User: The target is a YlxR family protein from Actinomycetota.

Target sequence: MRTCAGCGAKAPKRDLVRLALEPGGRAVVDRAQRRPGRGAYVHPDDACLQRAARRGGLARAFRARVESAPDGLES

Starting minibinder sequence: PLLSERDVRSIMSIIPPNAPEDLKRRTRRELERNSARRAIGAVKRVFAGIEDPALRLVEIMILRRLRRIAAAQ

This is the structural model for those sequences.
Amino acid sequence: MRTCAGCGAKAPKRDLVRLALEPGGRAVVDRAQRRPGRGAYVHPDDACLQRAARRGGLARAFRARVESAPDGLES
Amino acid sequence: PLLSERDVRSIMSIIPPNAPEDLKRRTRRELERNSARRAIGAVKRVFAGIEDPALRLVEIMILRRLRRIAAAQ
């Protein structure tokens, strides 16, 4: 079980998408689940992705500053 | 106007390295031959029927980037 960084609901890990933090602070999709560091998990839908980026959910999950929003989350 | 090479590279970087090679090839082809506005429909067709949650989020991220570029034109 993991918590969605967008909506805050707990869901099985298989229902969520892992985002990892690249050097330089960019969040990227980690399909293989092998990128180092803490992961953020988010439902694969537009609303959850937007909420995670705009409400600080990604920064909290990573315990780090996110330098760039994930693609599609820029204003 | 057609997407720039810089924009094509940036968009392609959203796709995980372990994504199916056919998906990556088809996506690049459509990005290279279309404006941002036209690429929206083309990418939707390339990703049609994919149920993998990671690739569904990749599609969402690509479409959001394309919409932003199209809106700036």
């Amino acid at each position: 079980m993991r918590t969605c960084a967008g909506c805050g609901a707990k869901a099985p890990k298989r229902d969520l998408v892992r985002l990892a933090l690249e050097p330089g602070g960019r969040a990227v999709v980690d399909r293989a689940q092998r990128r180092p560091g803490r992961g953020a998990y988010v439902h694969p839908d537009d609303a959850c992705l937007q909420r995670a980026a705009r409400r600080g959910g990604l920064a909290r999950a990573f315990r780090a500053r996110v330098e760039s929003a994930p693609d599609g989350l820029e204003s | 106007p057609l997407l720039s090479e810089r924009d094509v590279r940036s968009i392609m970087s959203i796709i995980p390295p372990n994504a199916p090679e056919d998906l990556k090839r088809r996506t690049r082809r459509e990005l290279e031959r279309n404006s941002a506005r036209r690429a929206i429909g083309a990418v939707k067709r390339v990703f049609a029927g994919i149920e993998d949650p990671a690739l569904r989020l990749v599609e969402i991220m690509i479409l959001r980037r394309l919409r932003r570029i199209a809106a700036a034109q």

All structures and binding outcomes discussed here are computed, not measured.

What happens with A19D and R56L in the binder?

Model: The pair is predicted to be severely damaging. In the starting design, loop residue A19 only grazes the target's R31, and R56 on helix 4 only grazes the target's P44. The variant cannot be placed reliably on the target, which such faint contacts do not explain. The starting design remains the template, the best design so far and the one that receives the next edits.

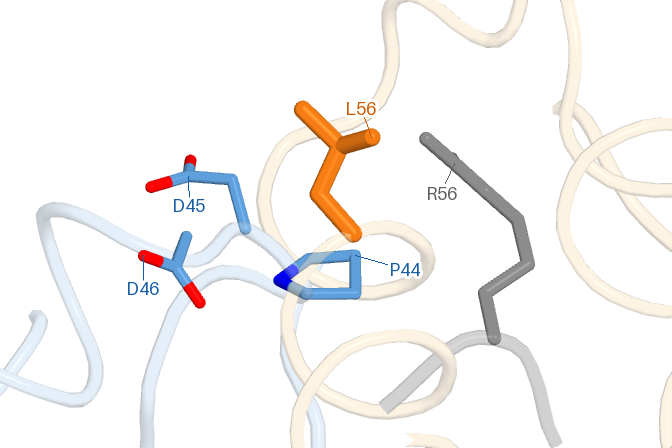
R56L is laid onto the template's pose, with the old side chain gray, the new one orange and target residues P44, D45 and D46 blue. In every panel, a dashed line is a polar contact in that particular model; some don't hold up in repeat predictions, and the text doesn't count them.

User: What about P17A with N18T?

Model: These edits are predicted to be very damaging. In the template's loop, N18 rests against the target's R31 and makes a backbone hydrogen bond to it, while P17 brushes the target's R35. The variant docks differently, and neither A17 nor T18 keeps a steady contact. Removing a proline and adding a branched threonine may reshape the loop, though their effects cannot be separated.

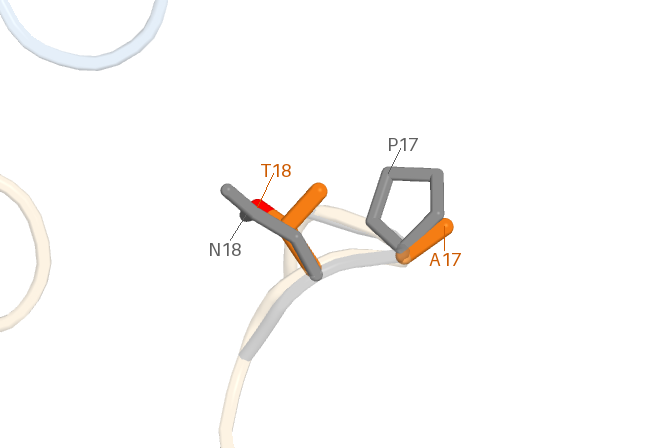
N18T and P17A are shown with the old binder laid onto the variant's pose.

User: How does M61K fare?

Model: It is predicted to be highly damaging. M61, on the binder's helix 4, lies against the target's V29 and P70, and with lysine there no dependable binding arrangement emerges. Both side chains are long and flexible, so the likely problem is the charge, which is costly to bury against nonpolar residues.

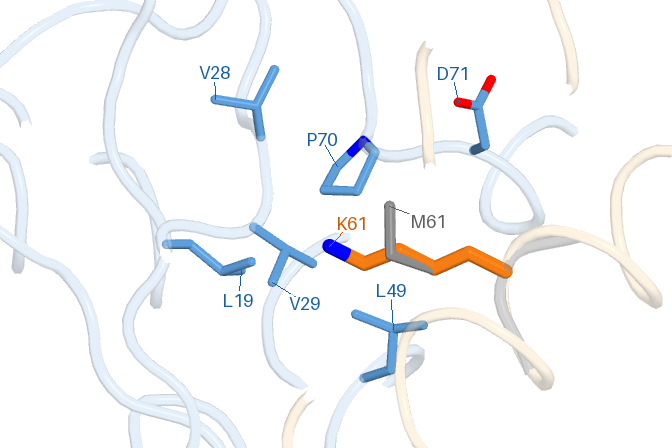
M61K is overlaid on the template's pose near target residues L19, V29, L49 and P70.

User: And D52N?

Model: The prediction is that this edit is severely damaging. D52, in a binder loop, forms a salt bridge with the target's R31, whereas the N52 variant has no convincing placement. Asparagine keeps nearly the same shape but lacks the charge, which suggests that a negative charge facing this arginine is important.

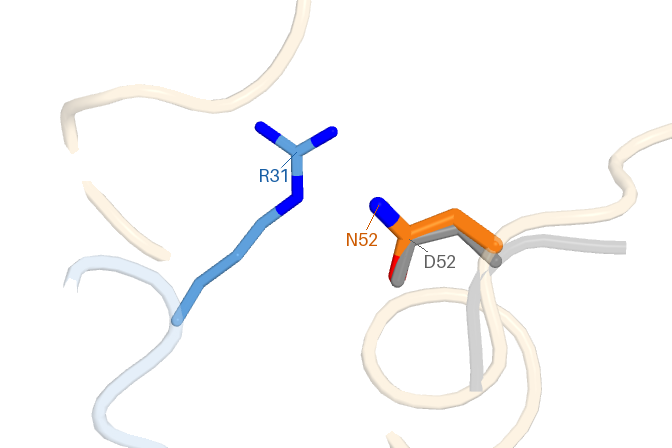
D52N is laid onto the template's pose beside the target's R31.

User: What do L55V and I60Y do together?

Model: Together they are predicted to be very damaging. On the template's helix 4, L55 leans on the target's R31 and I60 on its D45 and D46. The variant sits in another orientation, with V55 making no lasting contact and Y60 against the target's V17, V29 and L49. The large tyrosine may compete for the hydrophobic patch that the binder's L57, V58 and M61 otherwise cover, but L55V could also contribute.

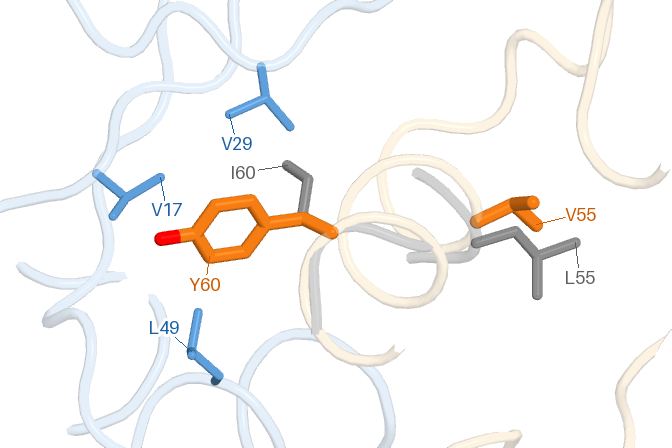
I60Y and L55V appear with target residues V17, V29 and L49, the old binder laid onto the variant's pose.

User: What about L57Y with R65K?

Model: This variant is predicted to be strongly damaging. The binder's L57 nestles among the target's V17, P44 and L49, and its R65 forms a salt bridge with the target's D71. After the edits, the binder's position on the target is uncertain. Tyrosine is plausibly too bulky or polar for the leucine's site, although the lysine may share the blame.

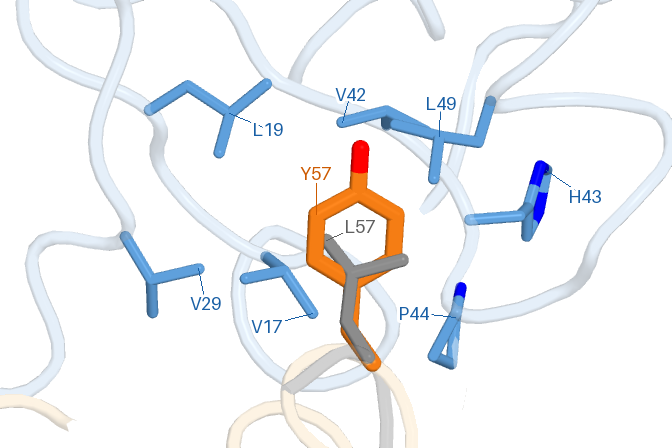
L57Y is overlaid on the template's pose among target residues including V17, V42, P44 and L49.

User: What does N18D do?

Model: N18D is predicted to be advantageous. Like asparagine, the aspartate lies against the target's R31 and keeps the backbone hydrogen bond to it, but it also adds a salt bridge. The benefit probably comes from gaining a complementary charge with almost no change in shape. Elsewhere, the binder's S13 gains a hydrogen bond to the target's R26, and its I14 loses contact with the target's D71. This variant becomes the template.

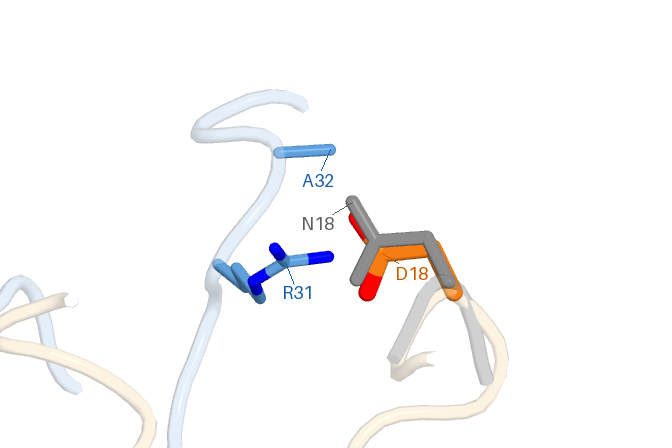
N18D is shown with target residues R31 and A32.

User: How does A19Y compare with that template?

Model: It is predicted to be damaging. Y19 only skims the target's R31, as alanine does, so the large ring adds no real contact. The hydrogen bond from the binder's S13 to the target's R26 also disappears, perhaps because the loop shifts to accommodate the ring. The template keeps A19.

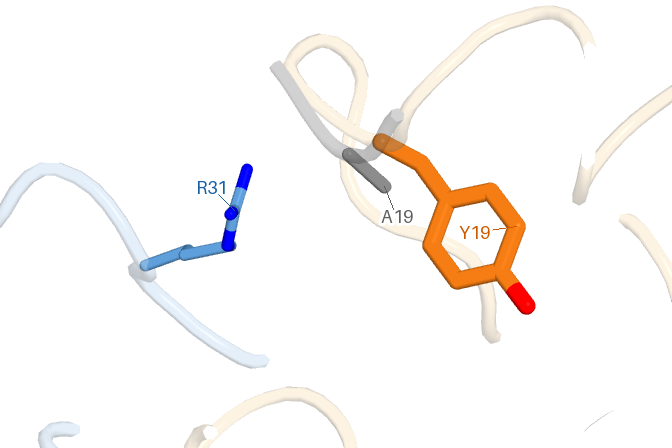
A19Y is shown beside the target's R31.

User: And P53I with L57V?

Model: The combination is predicted to be severely damaging. The binder's P53 and L57 both meet the target's P44, with L57 also reaching its V17 and L49, and the variant finds no reliable fit. Valine may be too short to fill that patch, and losing proline may alter the start of helix 4. Staying hydrophobic does not appear to be enough.

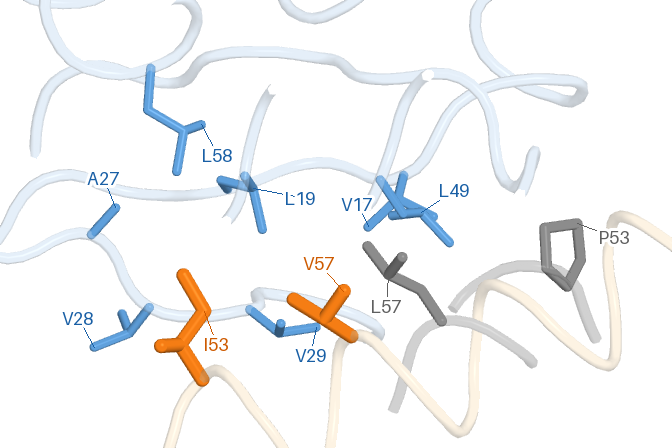
L57V and P53I are shown with target residues including V17, L19, V29 and L49.

User: What about P16A alone?

Model: That edit is predicted to be damaging. The ring of P16 in the binder's loop sits against the target's V29 and R31, while alanine hardly reaches either. Proline probably supplies both contact surface and a stiffer loop.

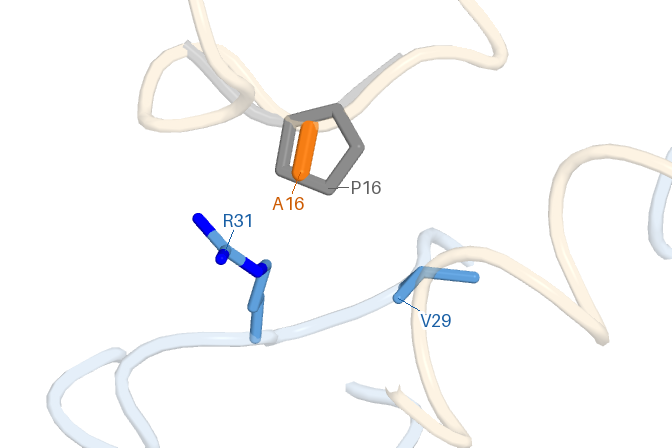
P16A is shown with target residues V29 and R31.

User: What happens with P16E and R56N?

Model: They are predicted to be highly damaging. E16 keeps proline's contacts with the target's V29 and R31 and adds a hydrogen bond to the R31 backbone, but the binder's D18 loses its own packing and backbone hydrogen bond there. N56, like the arginine, scarcely meets the target's P44. New contacts from the binder's I14 and R64, to the target's D71 and L73 respectively, do not compensate. A disturbed loop is a plausible cause, though R56N cannot be excluded.

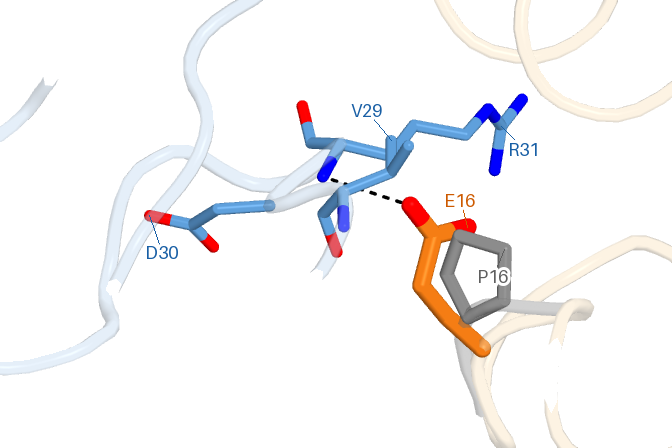
P16E is shown with target residues V29, D30 and R31.

User: How about P53K with R64E?

Model: This pair is predicted to be damaging. K53 retains proline's contact with the target's P44 and extends to its R14 and D15. Further along helix 4, R64 forms a salt bridge with the target's D46, and E64 puts a negative charge beside that aspartate instead. The glutamate still touches the target's G72 and gains a hydrogen bond to its Q50, but repulsion may outweigh these. The share due to P53K is unknown.

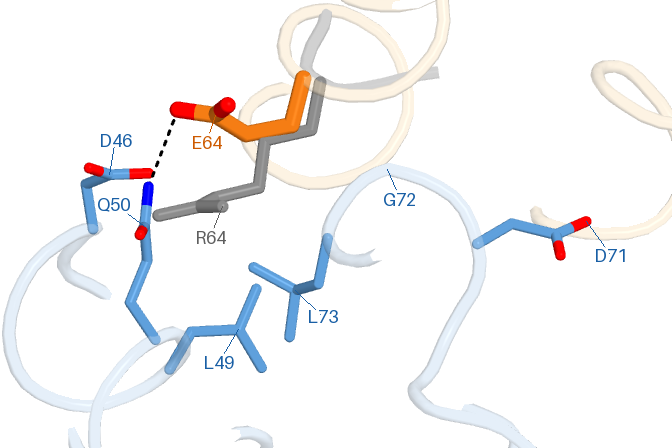
R64E is shown with target residues including D46, Q50 and G72.

User: And V58A with R68M?

Model: The variant is predicted to be damaging. Trimming the binder's V58 to alanine removes its contact with the target's V29. M68 settles against the target's G72, whereas R68 only brushes its S75. The lost hydrophobic contact in the middle of the interface may matter more than the gain at the edge.

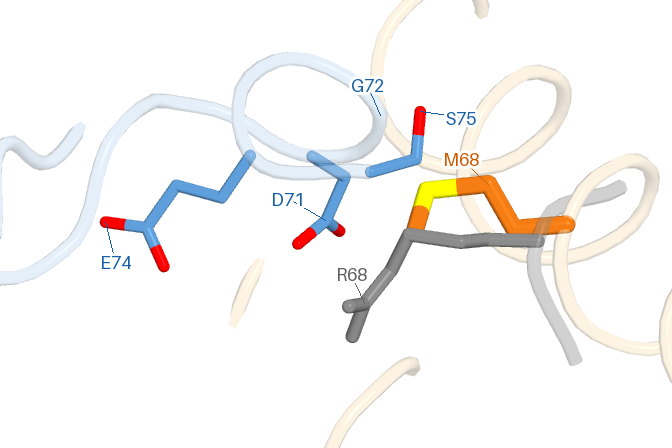
R68M is shown with target residues D71, G72, E74 and S75.

User: What do R64G and R65H do?

Model: These edits are predicted to be damaging. G64 loses the arginine's salt bridge to the target's D46 and most of its contact with the target's G72. R65 has no steady partner in this template, and H65 only grazes the target's D71 and G72. The missing salt bridge is a likely contributor, and glycine may also loosen the helix.

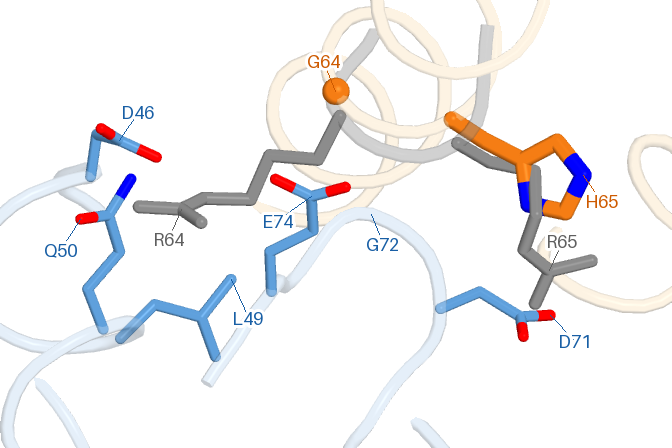
R64G and R65H are shown with target residues including D46, Q50, D71 and G72.

User: What if P16A is combined with D18G?

Model: That is predicted to be severely damaging, more so than P16A alone. A16 keeps only a faint touch on the target's V29. G18 preserves the backbone hydrogen bond to the target's R31 but loses the packing and salt bridge, and a new contact between the binder's L57 and the target's V29 does not make up for it. The comparison suggests that the D18 side chain matters in itself, although glycine's flexibility may add to the cost.

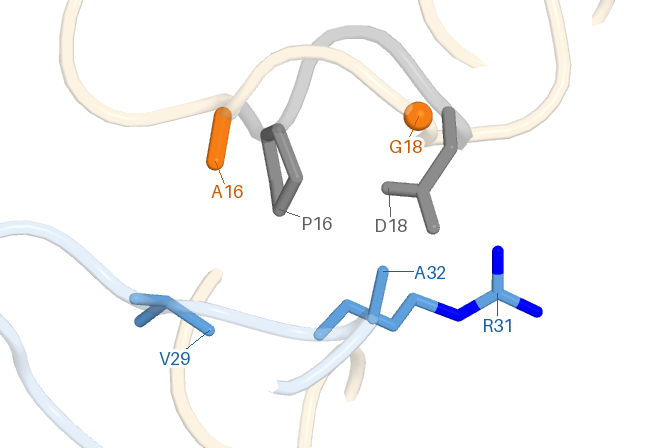
D18G and P16A are shown with target residues V29, R31 and A32.

User: How do R65E and R68K fare?

Model: They are predicted to be tolerated, leaving the design about level with the template. Neither arginine is much engaged beforehand. E65 lightly touches the target's A69 and D71, and K68 trades a glancing contact with the target's S75 for a salt bridge with its E74. These positions may be permissive because they are peripheral, or the edits may offset each other. Neither is carried forward.

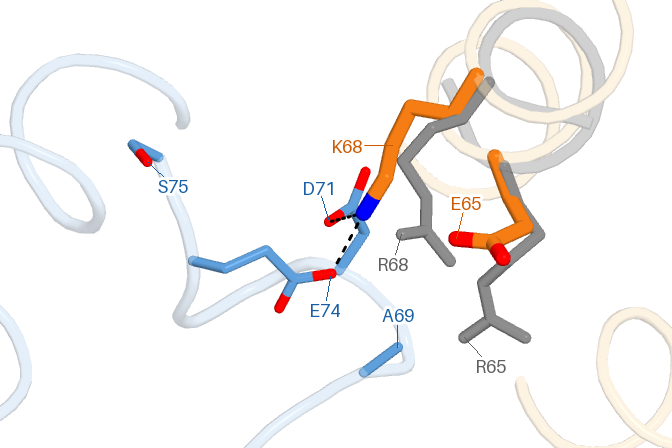
R68K and R65E are shown with target residues A69, D71, E74 and S75.

User: What about R56H with V58A?

Model: This combination is predicted to be very damaging. In the template, V58 presses on the target's V29 and R56 hardly reaches its P44, and the variant has no trustworthy docking arrangement. V58A does less harm when paired with R68M, so R56 may have a role that its contacts do not reveal, or M68 may have softened the loss.

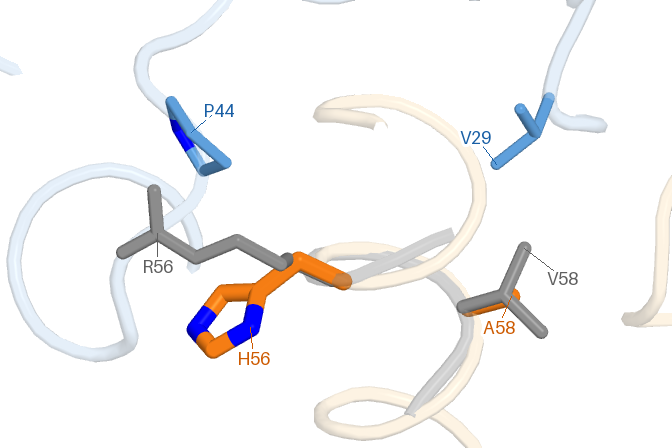
R56H and V58A are laid onto the template's pose beside target residues V29 and P44.

User: And E5A with D52E?

Model: The pair is predicted to be advantageous. Position 5, on the binder's helix 1, has no steady target contact before or after. E52 keeps the aspartate's salt bridge with the target's R31, while the binder's R64 and R68 gain contacts with the target's L73 and G72, respectively. Glutamate's longer reach may let helix 4 seat better, but an indirect effect of E5A is also possible. Both edits join N18D in the template.

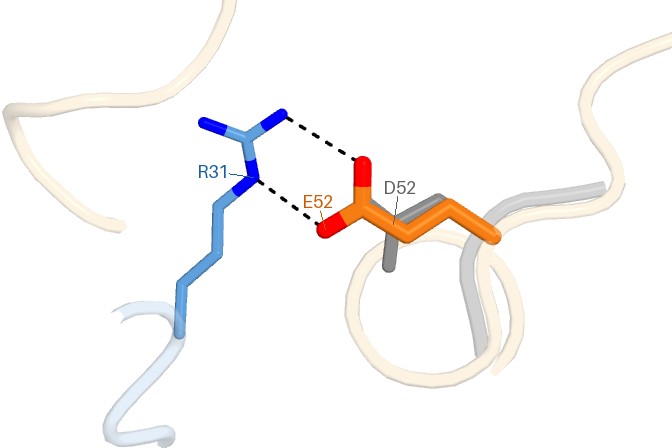
D52E is shown with the target's R31.

User: What does R64Y do?

Model: It is predicted to be severely damaging. Although near the target's like-charged R54, the binder's R64 forms a salt bridge with the target's D46, hydrogen bonds to its Q50 and lies along its D71 and L73. Tyrosine merely brushes the target's Q50 and P70, and the binder's R68 loses its packing on the target's G72. A rigid, neutral ring apparently cannot replace arginine's charge and flexible reach, so the template is unchanged.

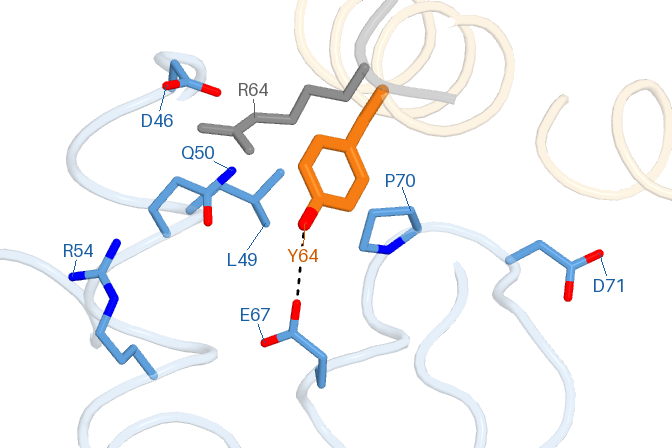
R64Y is shown with target residues including D46, Q50, R54 and P70.

User: Which design comes out best, and what does this target want from a binder?

Model: The best design carries E5A, N18D and D52E. It is predicted to be far better than the start, with a confidently modelled interface.

Final sequence: PLLSARDVRSIMSIIPPDAPEDLKRRTRRELERNSARRAIGAVKRVFAGIEEPALRLVEIMILRRLRRIAAAQ

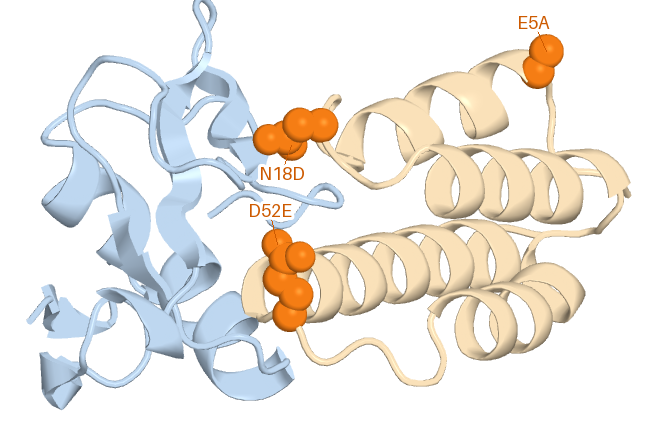
The whole final complex is shown with the target pale blue, the binder pale orange and the side chains that differ from the start as orange spheres.

The predictions favor acidic binder residues around the target's R31. E52 supplies a salt bridge, and D18 supplies packing and a backbone hydrogen bond, though its own salt bridge is not evident in the final complex. The binder's P16 and A54 also rest against this arginine.

They also favor a closely fitted nonpolar face on helix 4, where P53, L57, V58 and M61 cover the target's V17, V29, P44, L49 and P70, and I60 lies against its D45 and D46. Beyond that face, arginine is preferred at binder position 64, reaching the target's D46 and Q50. Binder positions 65 and 68 appear more forgiving.

The clearest things to avoid in the binder, by these predictions, are neutralizing position 52, putting lysine at 61, trimming P16, and placing tyrosine at 19 or 64. Paired edits also argue, less directly, against resizing L57, shrinking V58, replacing R56 or placing an acid at 64, next to the target's D46.